# Designing an antibody Fv against a Paludibaculum MliC family protein

The target is an MliC family protein from Paludibaculum, possibly a single domain of it. The site combines a helical stretch, several strands and an adjoining loop, and mixes hydrophobic and charged side chains.

Target sequence: MLLASTLASATDLVVTLPGSKLLSRKVVQYSCDASAVKIGLPAVPFDVEYINGSGNNLATVPILGGLLIFANVSSASGARYAAQQYIWWEAKGSATLYLDSPAQKDKSVCQPVTRK

Starting Fv: VH: EVQLQQSGPELVQPGASVKISCKTSGYTFTNSNVHWVKQSHGKSLEWIGGIDPEDGKTSYKQSFKDKATLTVDKSSSTAYMELNSLTSEDSAVYYCATLLFDYWGQGTLVTVSA VL: DILLTQSPAILSVSPGERVSFSCRASQSVYNFLHWFQQRINGSPRLLIEYASRSASGIPSRFSGSGSGTDFTLTINSVESEDIADYYCQQFLSEENTFGSGTKLEIK

Backbone model:
């Protein structure tokens, strides 16, 4: 019995960008504080993929059992990525997920996982 | 365990003010906003506003900006709401809530009588 | 202001029946919508967070679906303890809003 096998299917998103240069991809694994699950992040360490090139800077973040694609936006400090009302903010060696709303403070601070 | 304990019922006269407390425990007080919600008898829930306990920054529903004042005391992990210039329309149960509305206080009944 | 319209105002069903509660938002709230249960004389209880994720300790008979503007709470087999008012709430905008509620009655 493998109920999860029906959930293993994937959907590709293909966007053809003009130009000849390859995209840069970097995966960083994060471990987050105790607030992670409440705001929608996994309870265990997870991968974020940073995709850069051809004028695009993206981050893919697992949220609520899915994967959201964040686009880089302007920021006074660090790197700020947005998807829906979520902000993934990378600064000072850590990343923070929070809602971009004055009425909500809830956030989770995540640290890159170092290799043994 | 997360708990929000509100102050007891209030019976007040029109024109007076009342201050309701919401003492929190079981989580780090500064990690989530405290929200306040009004429920008049037999009616729906109405968001009043919220406060960030770390710096005291507030957000209010427009209709409550001149009615309610939200404050916090970090040393006691307690949030407060003051209602001014009370009228019979302010008679309601008032709730505090936190952790993205996952946890609620037991409610405080405010009755404004002539 | 994002208006949440709940329908119907009252649902009257027999024990064991499947019941669905509707919530419609005046503009997209993505999945930033909660469902609450409120029994008589009780505080609101979070049932479903982010439109479809069950809150801790919530019976499996409760489920949520939808995104954007149309949301549904479902009880797949109603029990007598489910007599309550049910509210949706959006938390996307600075001014949070609640729906007007749907009262569940058991025949």
């Amino acid at each position: 019995m493998l109920l999860a096998s029906t959930l293993a299917s994937a959907t590709d998103l293909v966007v053809t960008l003009p130009g000849s240069k390859l995209l840069s991809r970097k995966v960083v694994q994060y471990s987050c504080d105790a607030s992670a699950v409440k705001i929608g992040l996994p309870a265990v360490p997870f991968d974020v993929e940073y995709i850069n090139g051809s004028g695009n800077n993206l981050a893919t973040v697992p949220i609520l059992g899915g994967l959201l694609i964040f686009a880089n936006v302007s920021s006074a400090s660090g790197a700020r990525y947005a998807a829906q009302q979520y902000i993934w903010w990378e600064a000072k060696g850590s990343a923070t997920l929070y809602l971009d709303s004055p009425a909500q403070k809830d956030k989770s601070v995540c640290q890159p996982v170092t290799r043994k | 365990e997360v708990q929000l304990q509100q102050s007891g019922p209030e019976l007040v006269q029109p024109g007076a003010s009342v201050k309701i407390s919401c003492k929190t425990s079981g989580y780090t007080f500064t990690n989530s906003n405290v929200h306040w919600v009004k429920q008049s008898h037999g009616k729906s829930l109405e968001w009043i506003g919220g406060i960030d306990p770390e710096d005291g920054k507030t957000s209010y529903k427009q209709s409550f900006k001149d009615k309610a004042t939200l404050t916090v005391d970090k040393s006691s992990s307690t949030a407060y709401m003051e209602l001014n210039s009370l009228t019979s329309e302010d008679s309601a149960v008032y709730y505090c809530a936190t952790l993205l509305f996952d946890y609620w206080g037991q409610g405080t009944l405010v009755t404004v009588s002539a | 202001d994002i208006l949440l319209t709940q329908s119907p105002a009252i649902l009257s069903v027999s024990p064991g029946e499947r019941v669905s509660f509707s919530c419609r938002a005046s503009q997209s709230v993505y999945n930033f919508l909660h469902w609450f249960q409120q029994r008589i004389n009780g505080s609101p209880r979070l049932l479903i967070e982010y439109a479809s994720r069950s809150a801790s300790g919530i019976p499996s008979r409760f489920s949520g679906s939808g995104s954007g503007t149309d949301f549904t709470l479902t009880i797949n087999s109603v029990e007598s303890e489910d007599i309550a008012d049910y509210y949706c709430q959006q938390f996307l905008s600075e001014e949070n809003t609640f729906g007007s509620g749907t009262k569940l009655e058991i025949k």

All structures and binding outcomes here are computed predictions, with no experimental measurement behind them. Numbering is sequential along each chain. Antibody residues are marked VH or VL, and unmarked residues belong to the target.

Initially, VH meets the target loop around A103 to D106 and the helical K38, while VL covers V37 to I39, L64, Q84 to Y86, L99 and P102. Each trial is compared with the parent sequence, the best design up to that point.

## Trial 1

With VL L92G and VL E94D, predicted binding is stronger. In CDR-L3, the leucine's packing on Q85 gives way to a hydrogen bond from the glycine backbone, while the shorter aspartate still rests on P102. VH W47 also gains packing on A103. Glycine may let the loop settle closer, though neither mutation is tested alone. Both enter the parent sequence.

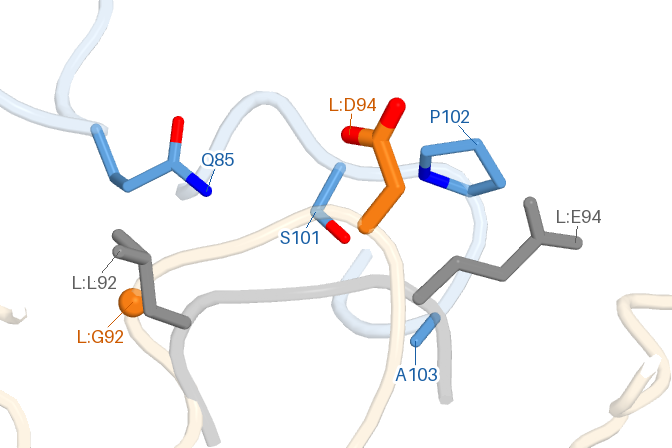
VL L92G and E94D near Q85, S101, P102 and A103, with old side chains gray, new ones orange and target residues blue. The close-ups each come from a single predicted structure, whose polar contacts are dashed; the text counts only contacts that most of the models share.

## Trial 2

VH L99G, VL F91I and VL N96K make a far poorer predicted binder. VL F91 packs on L99 and Q104, whereas isoleucine only grazes Q85 and L99. VL K96 hydrogen bonds to S101 in place of Q104, and VH G99 makes a backbone hydrogen bond to Q104. K38 loses its VL E49 salt bridge and VH D102 packing. The new polar contacts apparently cannot offset these losses.

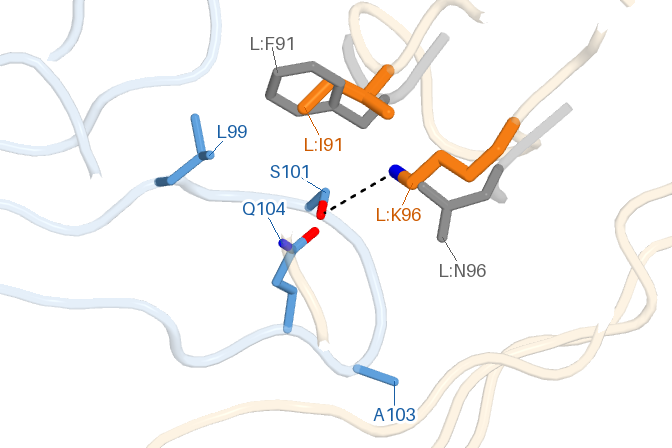
VL F91I and N96K beside L99, S101, A103 and Q104.

## Trial 3

Pairing VH L99G with VL F32L sends computed binding sharply down. The CDR-L1 phenylalanine spans Q84, Q85, Y86 and L99, but leucine reaches only Q85 and L99. VH position 99 makes little contact either way. K38 again loses the VL E49 salt bridge and VH D102 packing, so the likely cost is thinner contact in both regions with nothing gained in exchange.

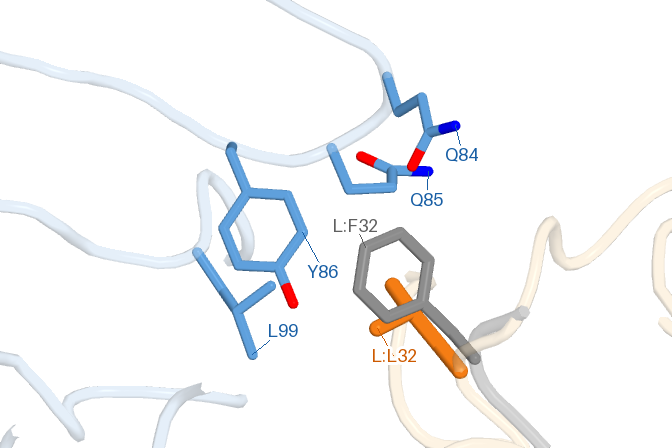
VL F32L against Q84, Q85, Y86 and L99.

## Trial 4

VH K57L, VH L99R and VL F91L are predicted to destabilize the complex severely. No reliable pose emerges, so only the parent's contacts offer clues. Removing VH K57 should relieve repulsion with K105, but arginine at VH 99 could bring positive charge near K38, and VL 91 gives up the ring that packs on L99 and Q104.

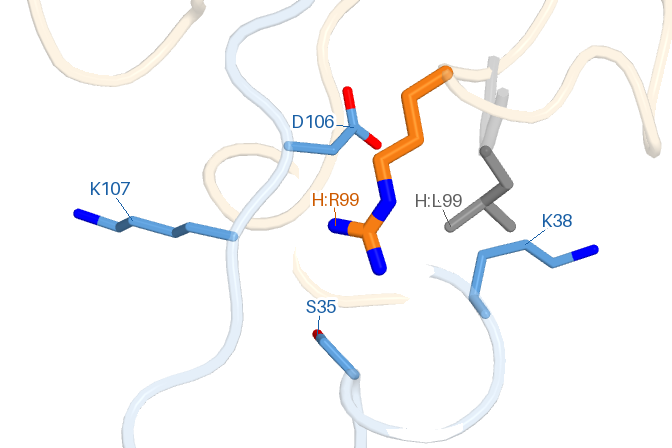
VH L99R near S35, K38, D106 and K107, with the variant laid onto the parent's pose.

## Trial 5

Predicted binding is weaker with VH P53A, VL D94E and VL N96H. VH 53 has no persistent target contact in either form, and VL 94 stays on P102. The clearest loss is the hydrogen bond from VL N96 to Q104, which histidine does not replace. New hydrogen bonds from VH N31 to S35 and from the VH N33 backbone to D106 seem insufficient compensation.

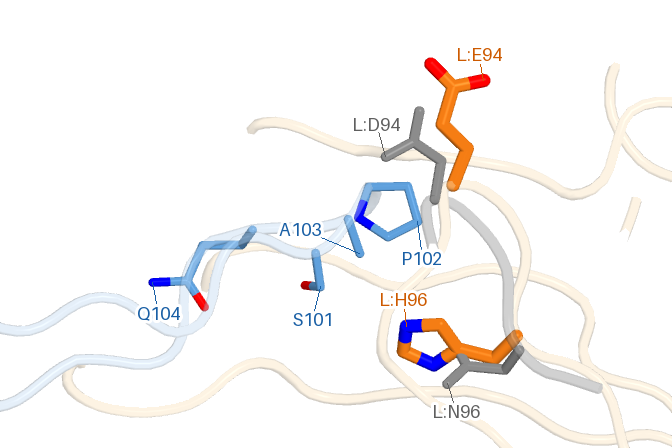
VL D94E and N96H alongside S101, P102, A103 and Q104.

## Trial 6

Computed binding falls steeply with VL R53Q and VL F91Y, and the complex cannot be modelled with confidence. In the parent, VL R53 hydrogen bonds to the V37 backbone, which the shorter, neutral glutamine may not reach. Tyrosine adds a hydroxyl to the ring lying on L99 and Q104, where it may not fit. Either could be responsible.

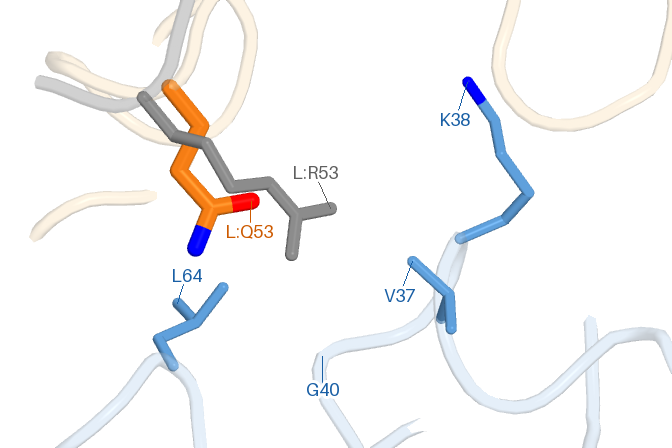
VL R53Q near V37, K38, G40 and L64.

## Trial 7

The combination of VH S59K, VH L99D and VL D94T is a much poorer predicted binder. VH D99 packs on Q104 and hydrogen bonds to the K105 backbone, but sits near the like charge of D106. VH 59 loses its packing on P102, which VL T94 retains. VH T30 and VH H35 gain contacts with the target loop, while VH S32, VH W47 and VH D102 each lose one. Repulsion and lost packing plausibly outweigh the gains.

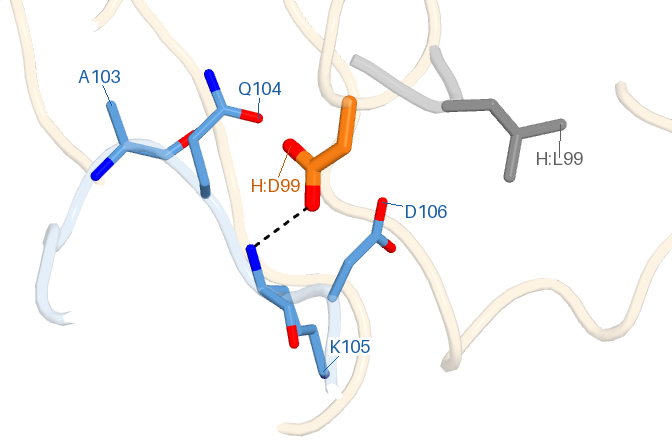
VH L99D among A103, Q104, K105 and D106, with the old binder laid onto the new pose.

## Trial 8

Together, VH L99G, VL N31K and VL F32L are predicted to stabilize the complex. VL N31 has no steady contact, but lysine packs on L64 and hydrogen bonds to its backbone, a good use of a long aliphatic stem with a donor at its tip. VL L32 covers Q85, Y86 and L99, and VH G99 remains marginal. VH T30 and VH H35 gain contacts with K105 and A103, respectively. The VH S32 bond to D106 is lost, as are the VL E49 salt bridge and VH D102 packing at K38.

This variant differs from trial 3 only by VL N31K, so the lysine accounts for the reversal in this background. All three mutations join the parent sequence.

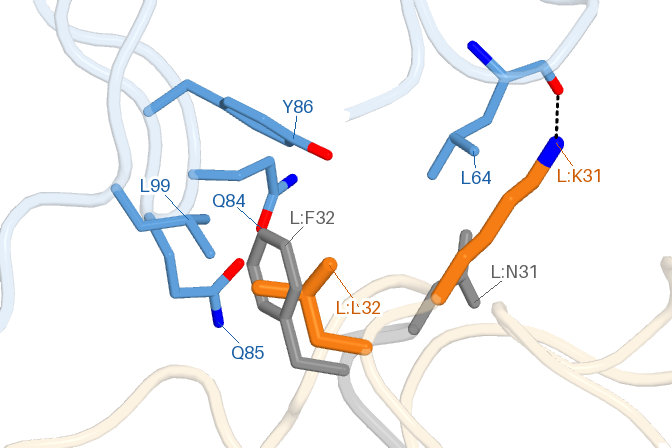
VL N31K and F32L beside L64, Q84, Q85, Y86 and L99.

## Trial 9

VH T30K, VL S28D and VL R53W leave predicted binding much weaker. Tryptophan packs on V37, G40 and L64 but lacks the arginine's hydrogen bond to the V37 backbone. VH 30 loses its backbone bond to K105, VL 28 loses a faint contact, and VL Y30 comes off L68 and Y86. VH N33 and VH G99 gain loop contacts, but these and the added bulk seem a poor exchange.

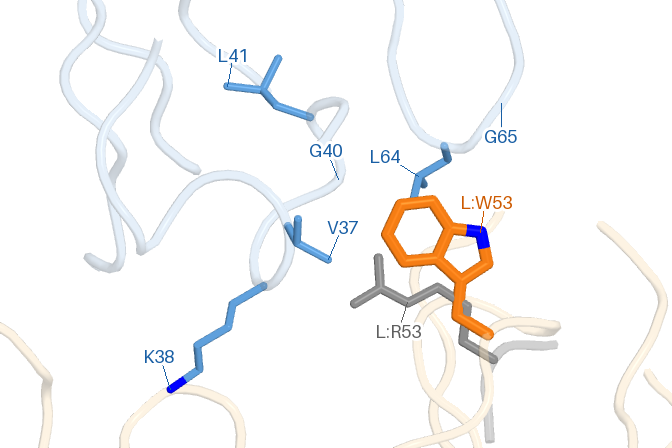
VL R53W against V37, K38, G40, L41, L64 and G65.

## Trial 10

Computed binding is essentially unchanged by VH N31P, VH L100F and VL D94A. Phenylalanine packs on K38 and D106 as leucine does, and alanine still touches P102, suggesting some latitude at both positions. VH P31 makes no steady contact. VH F29 gains packing on A34, while the VH T30 bond to K105 and VH H35 packing on A103 disappear. The parent sequence is kept.

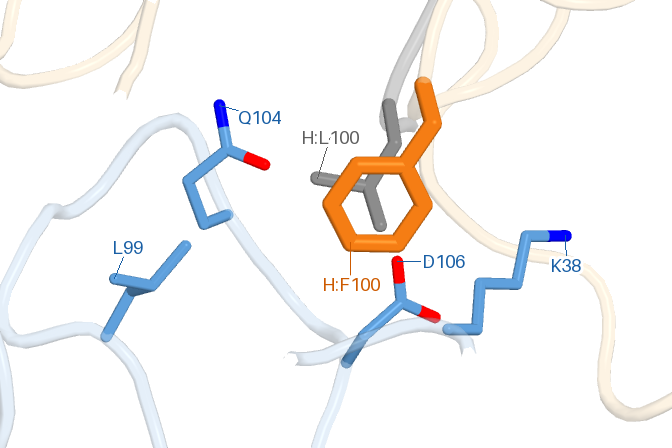
VH L100F near K38, L99, Q104 and D106.

## Trial 11

VH S59L, VL Y30R and VL Y50I give a far poorer predicted binder, with no dependable pose. In the parent, VH S59 hardly engages the target, but VL Y30 lies on L68, Q84 and Y86, and VL Y50 packs on K38, I39 and L64 while hydrogen bonding to the K38 backbone. Removing both broad rings is the likelier cause.

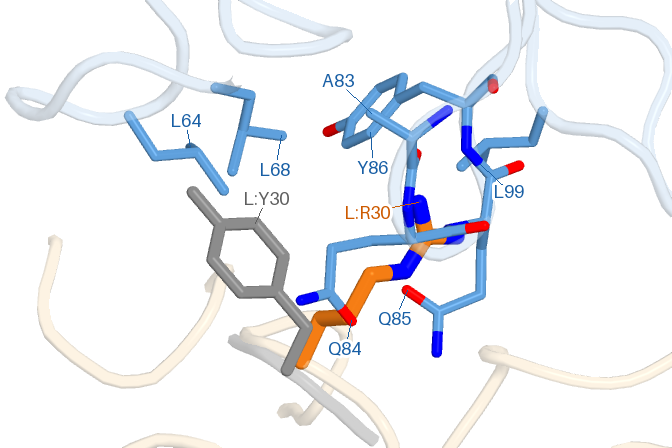
VL Y30R near L64, L68, Q84 and Y86, with the variant laid onto the parent's pose.

## Trial 12

With VH S59L, VH L100V and VL Y50F, computed binding goes down markedly. The pose shifts: VL F50 packs on L64 and L99, without the tyrosine's hydrogen bond to K38, and VH V100 touches Q104 instead of K38 and D106. VH D102 also loses its K38 salt bridge. Although VH L59 gains packing on P102, releasing K38 from several sides probably costs more.

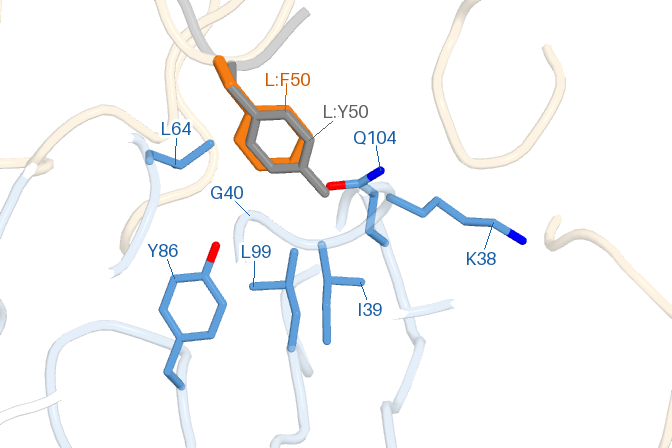
VL Y50F among K38, I39, L64 and L99.

## Trial 13

VH G99T, VH L100H and VL Y30D are predicted to destabilize the complex greatly. With no trustworthy pose, the explanation is tentative. Aspartate puts a small charged group where the tyrosine ring covers L68 and Y86, while CDR-H3 becomes more polar where leucine packs on K38 and D106.

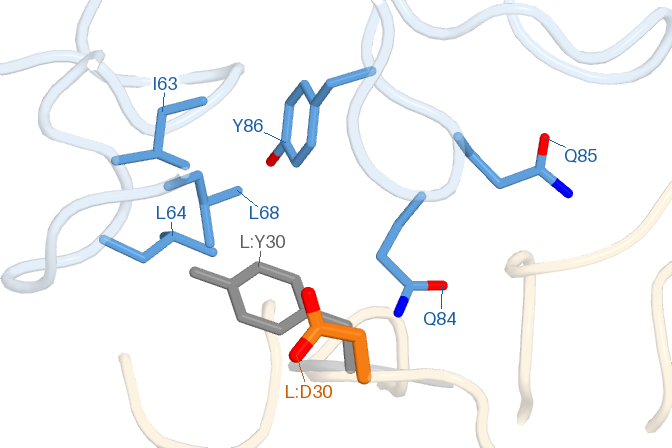
VL Y30D near I63, L64, L68, Q84, Q85 and Y86.

## Trial 14

Predicted binding is weaker for VH D52N, VH G99L and VL Y30H. Asparagine still packs on K105 but cannot form the salt bridge, and histidine keeps Q84 while losing L68 and Y86. With leucine back at VH 99, the VH S32 bond to D106 and VL E49 bridge to K38 return. However, VL K31 loses its L64 hydrogen bond, and VH T30 and VH H35 lose loop contacts, so the cost is probably shared.

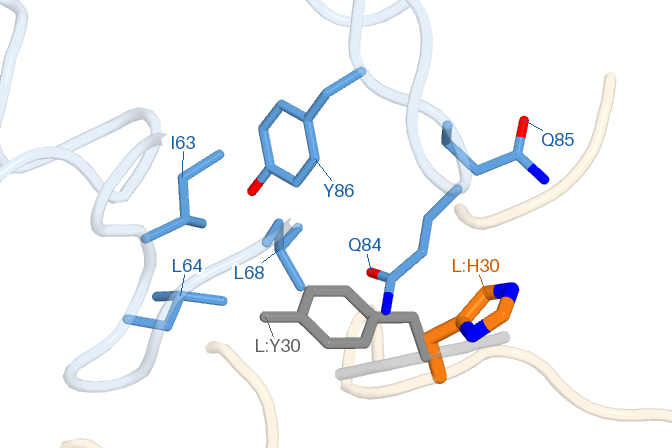
VL Y30H beside I63, L64, L68, Q84, Q85 and Y86.

## Trial 15

Computed binding drops a long way with VL L32I, VL F91E and VL S93T. Both VL 32 and VL 91 lose their packing on L99, and the backbone hydrogen bond at VL 91 moves from Q104 to Q85. VL T93 lacks the serine's backbone bond to S101, and the VH D102 salt bridge to K38 breaks. Glutamate is presumably a poor substitute for a ring against the hydrophobic L99.

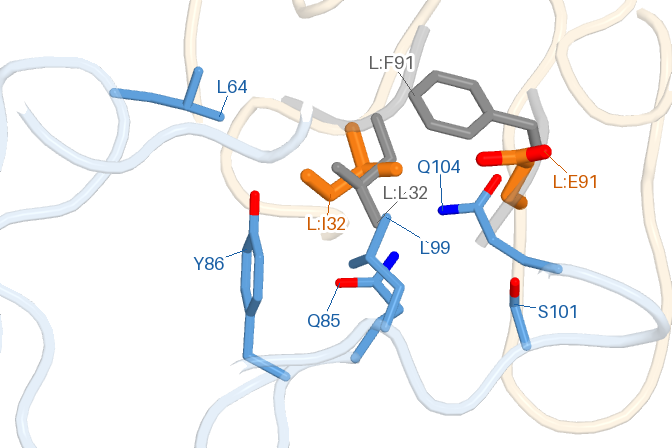
VL L32I and F91E near Q85, Y86, L99, S101 and Q104.

## Trial 16

VH L100P and VL L32D make predicted binding far weaker. Aspartate packs on and hydrogen bonds to Q85 and Y86, but abandons L99. Proline leaves K38 and D106 and only brushes A103 and Q104. The VH D102 salt bridge and the VH N33 bond to A103 also go, and VL Y30 trades Y86 for I63 and L64. Again, new hydrogen bonds seem unable to repay lost packing.

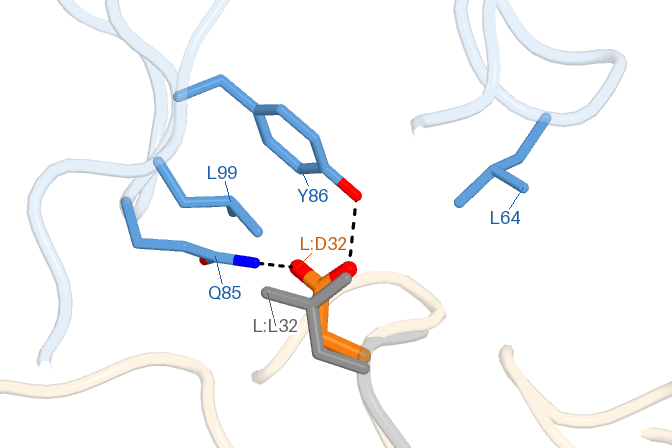
VL L32D against L64, Q85, Y86 and L99.

## The final design

The best design comes from trial 8 and carries VH L99G with VL N31K, F32L, L92G and E94D. Its predicted binding is much stronger than that of the starting Fv, and its interface is modelled with moderate confidence.

Final Fv: VH: EVQLQQSGPELVQPGASVKISCKTSGYTFTNSNVHWVKQSHGKSLEWIGGIDPEDGKTSYKQSFKDKATLTVDKSSSTAYMELNSLTSEDSAVYYCATGLFDYWGQGTLVTVSA VL: DILLTQSPAILSVSPGERVSFSCRASQSVYKLLHWFQQRINGSPRLLIEYASRSASGIPSRFSGSGSGTDFTLTINSVESEDIADYYCQQFGSDENTFGSGTKLEIK

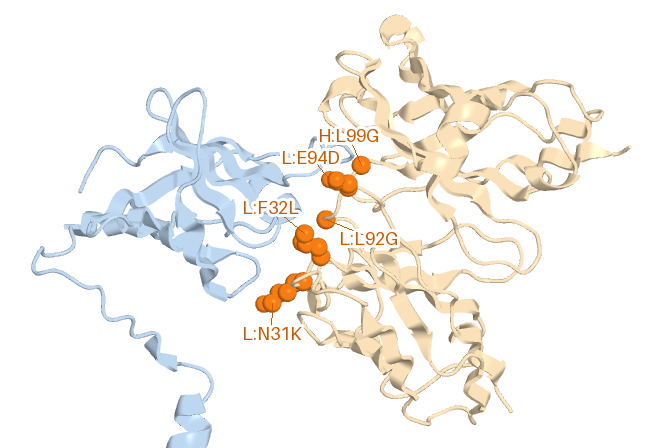
The final complex, with the target pale blue, the binder pale orange and the side chains that differ from the start as orange spheres.

## What this target wants

The predictions favor nonpolar cover over L68, Y86 and L99, supplied by tyrosine at VL 30, leucine at VL 32 and phenylalanine at VL 91. Beside them, lysine at VL 31 engages L64. It has the firmest support of any mutation, since the other preferences are inferred from combined changes.

At the helix, they favor VL Y50 and VL R53 as hydrogen bond donors to the backbone of K38 and V37. K38 also takes a salt bridge from VH D102 and packing from a large hydrophobic residue, leucine or phenylalanine, at VH 100.

Along the target loop, the favored arrangement has acidic VH D52 and VH E54 at K105, VH N33, H35 and W47 around A103, and a backbone bond from VL S93 to S101, next to glycine at VL 92. VL 94 appears permissive, touching P102 with every side chain tried.

The predictions argue against charges at VL 30, 32 and 91 or VH 99, against short side chains at VH 100, and against trading the helix hydrogen bonds for nonpolar contact alone.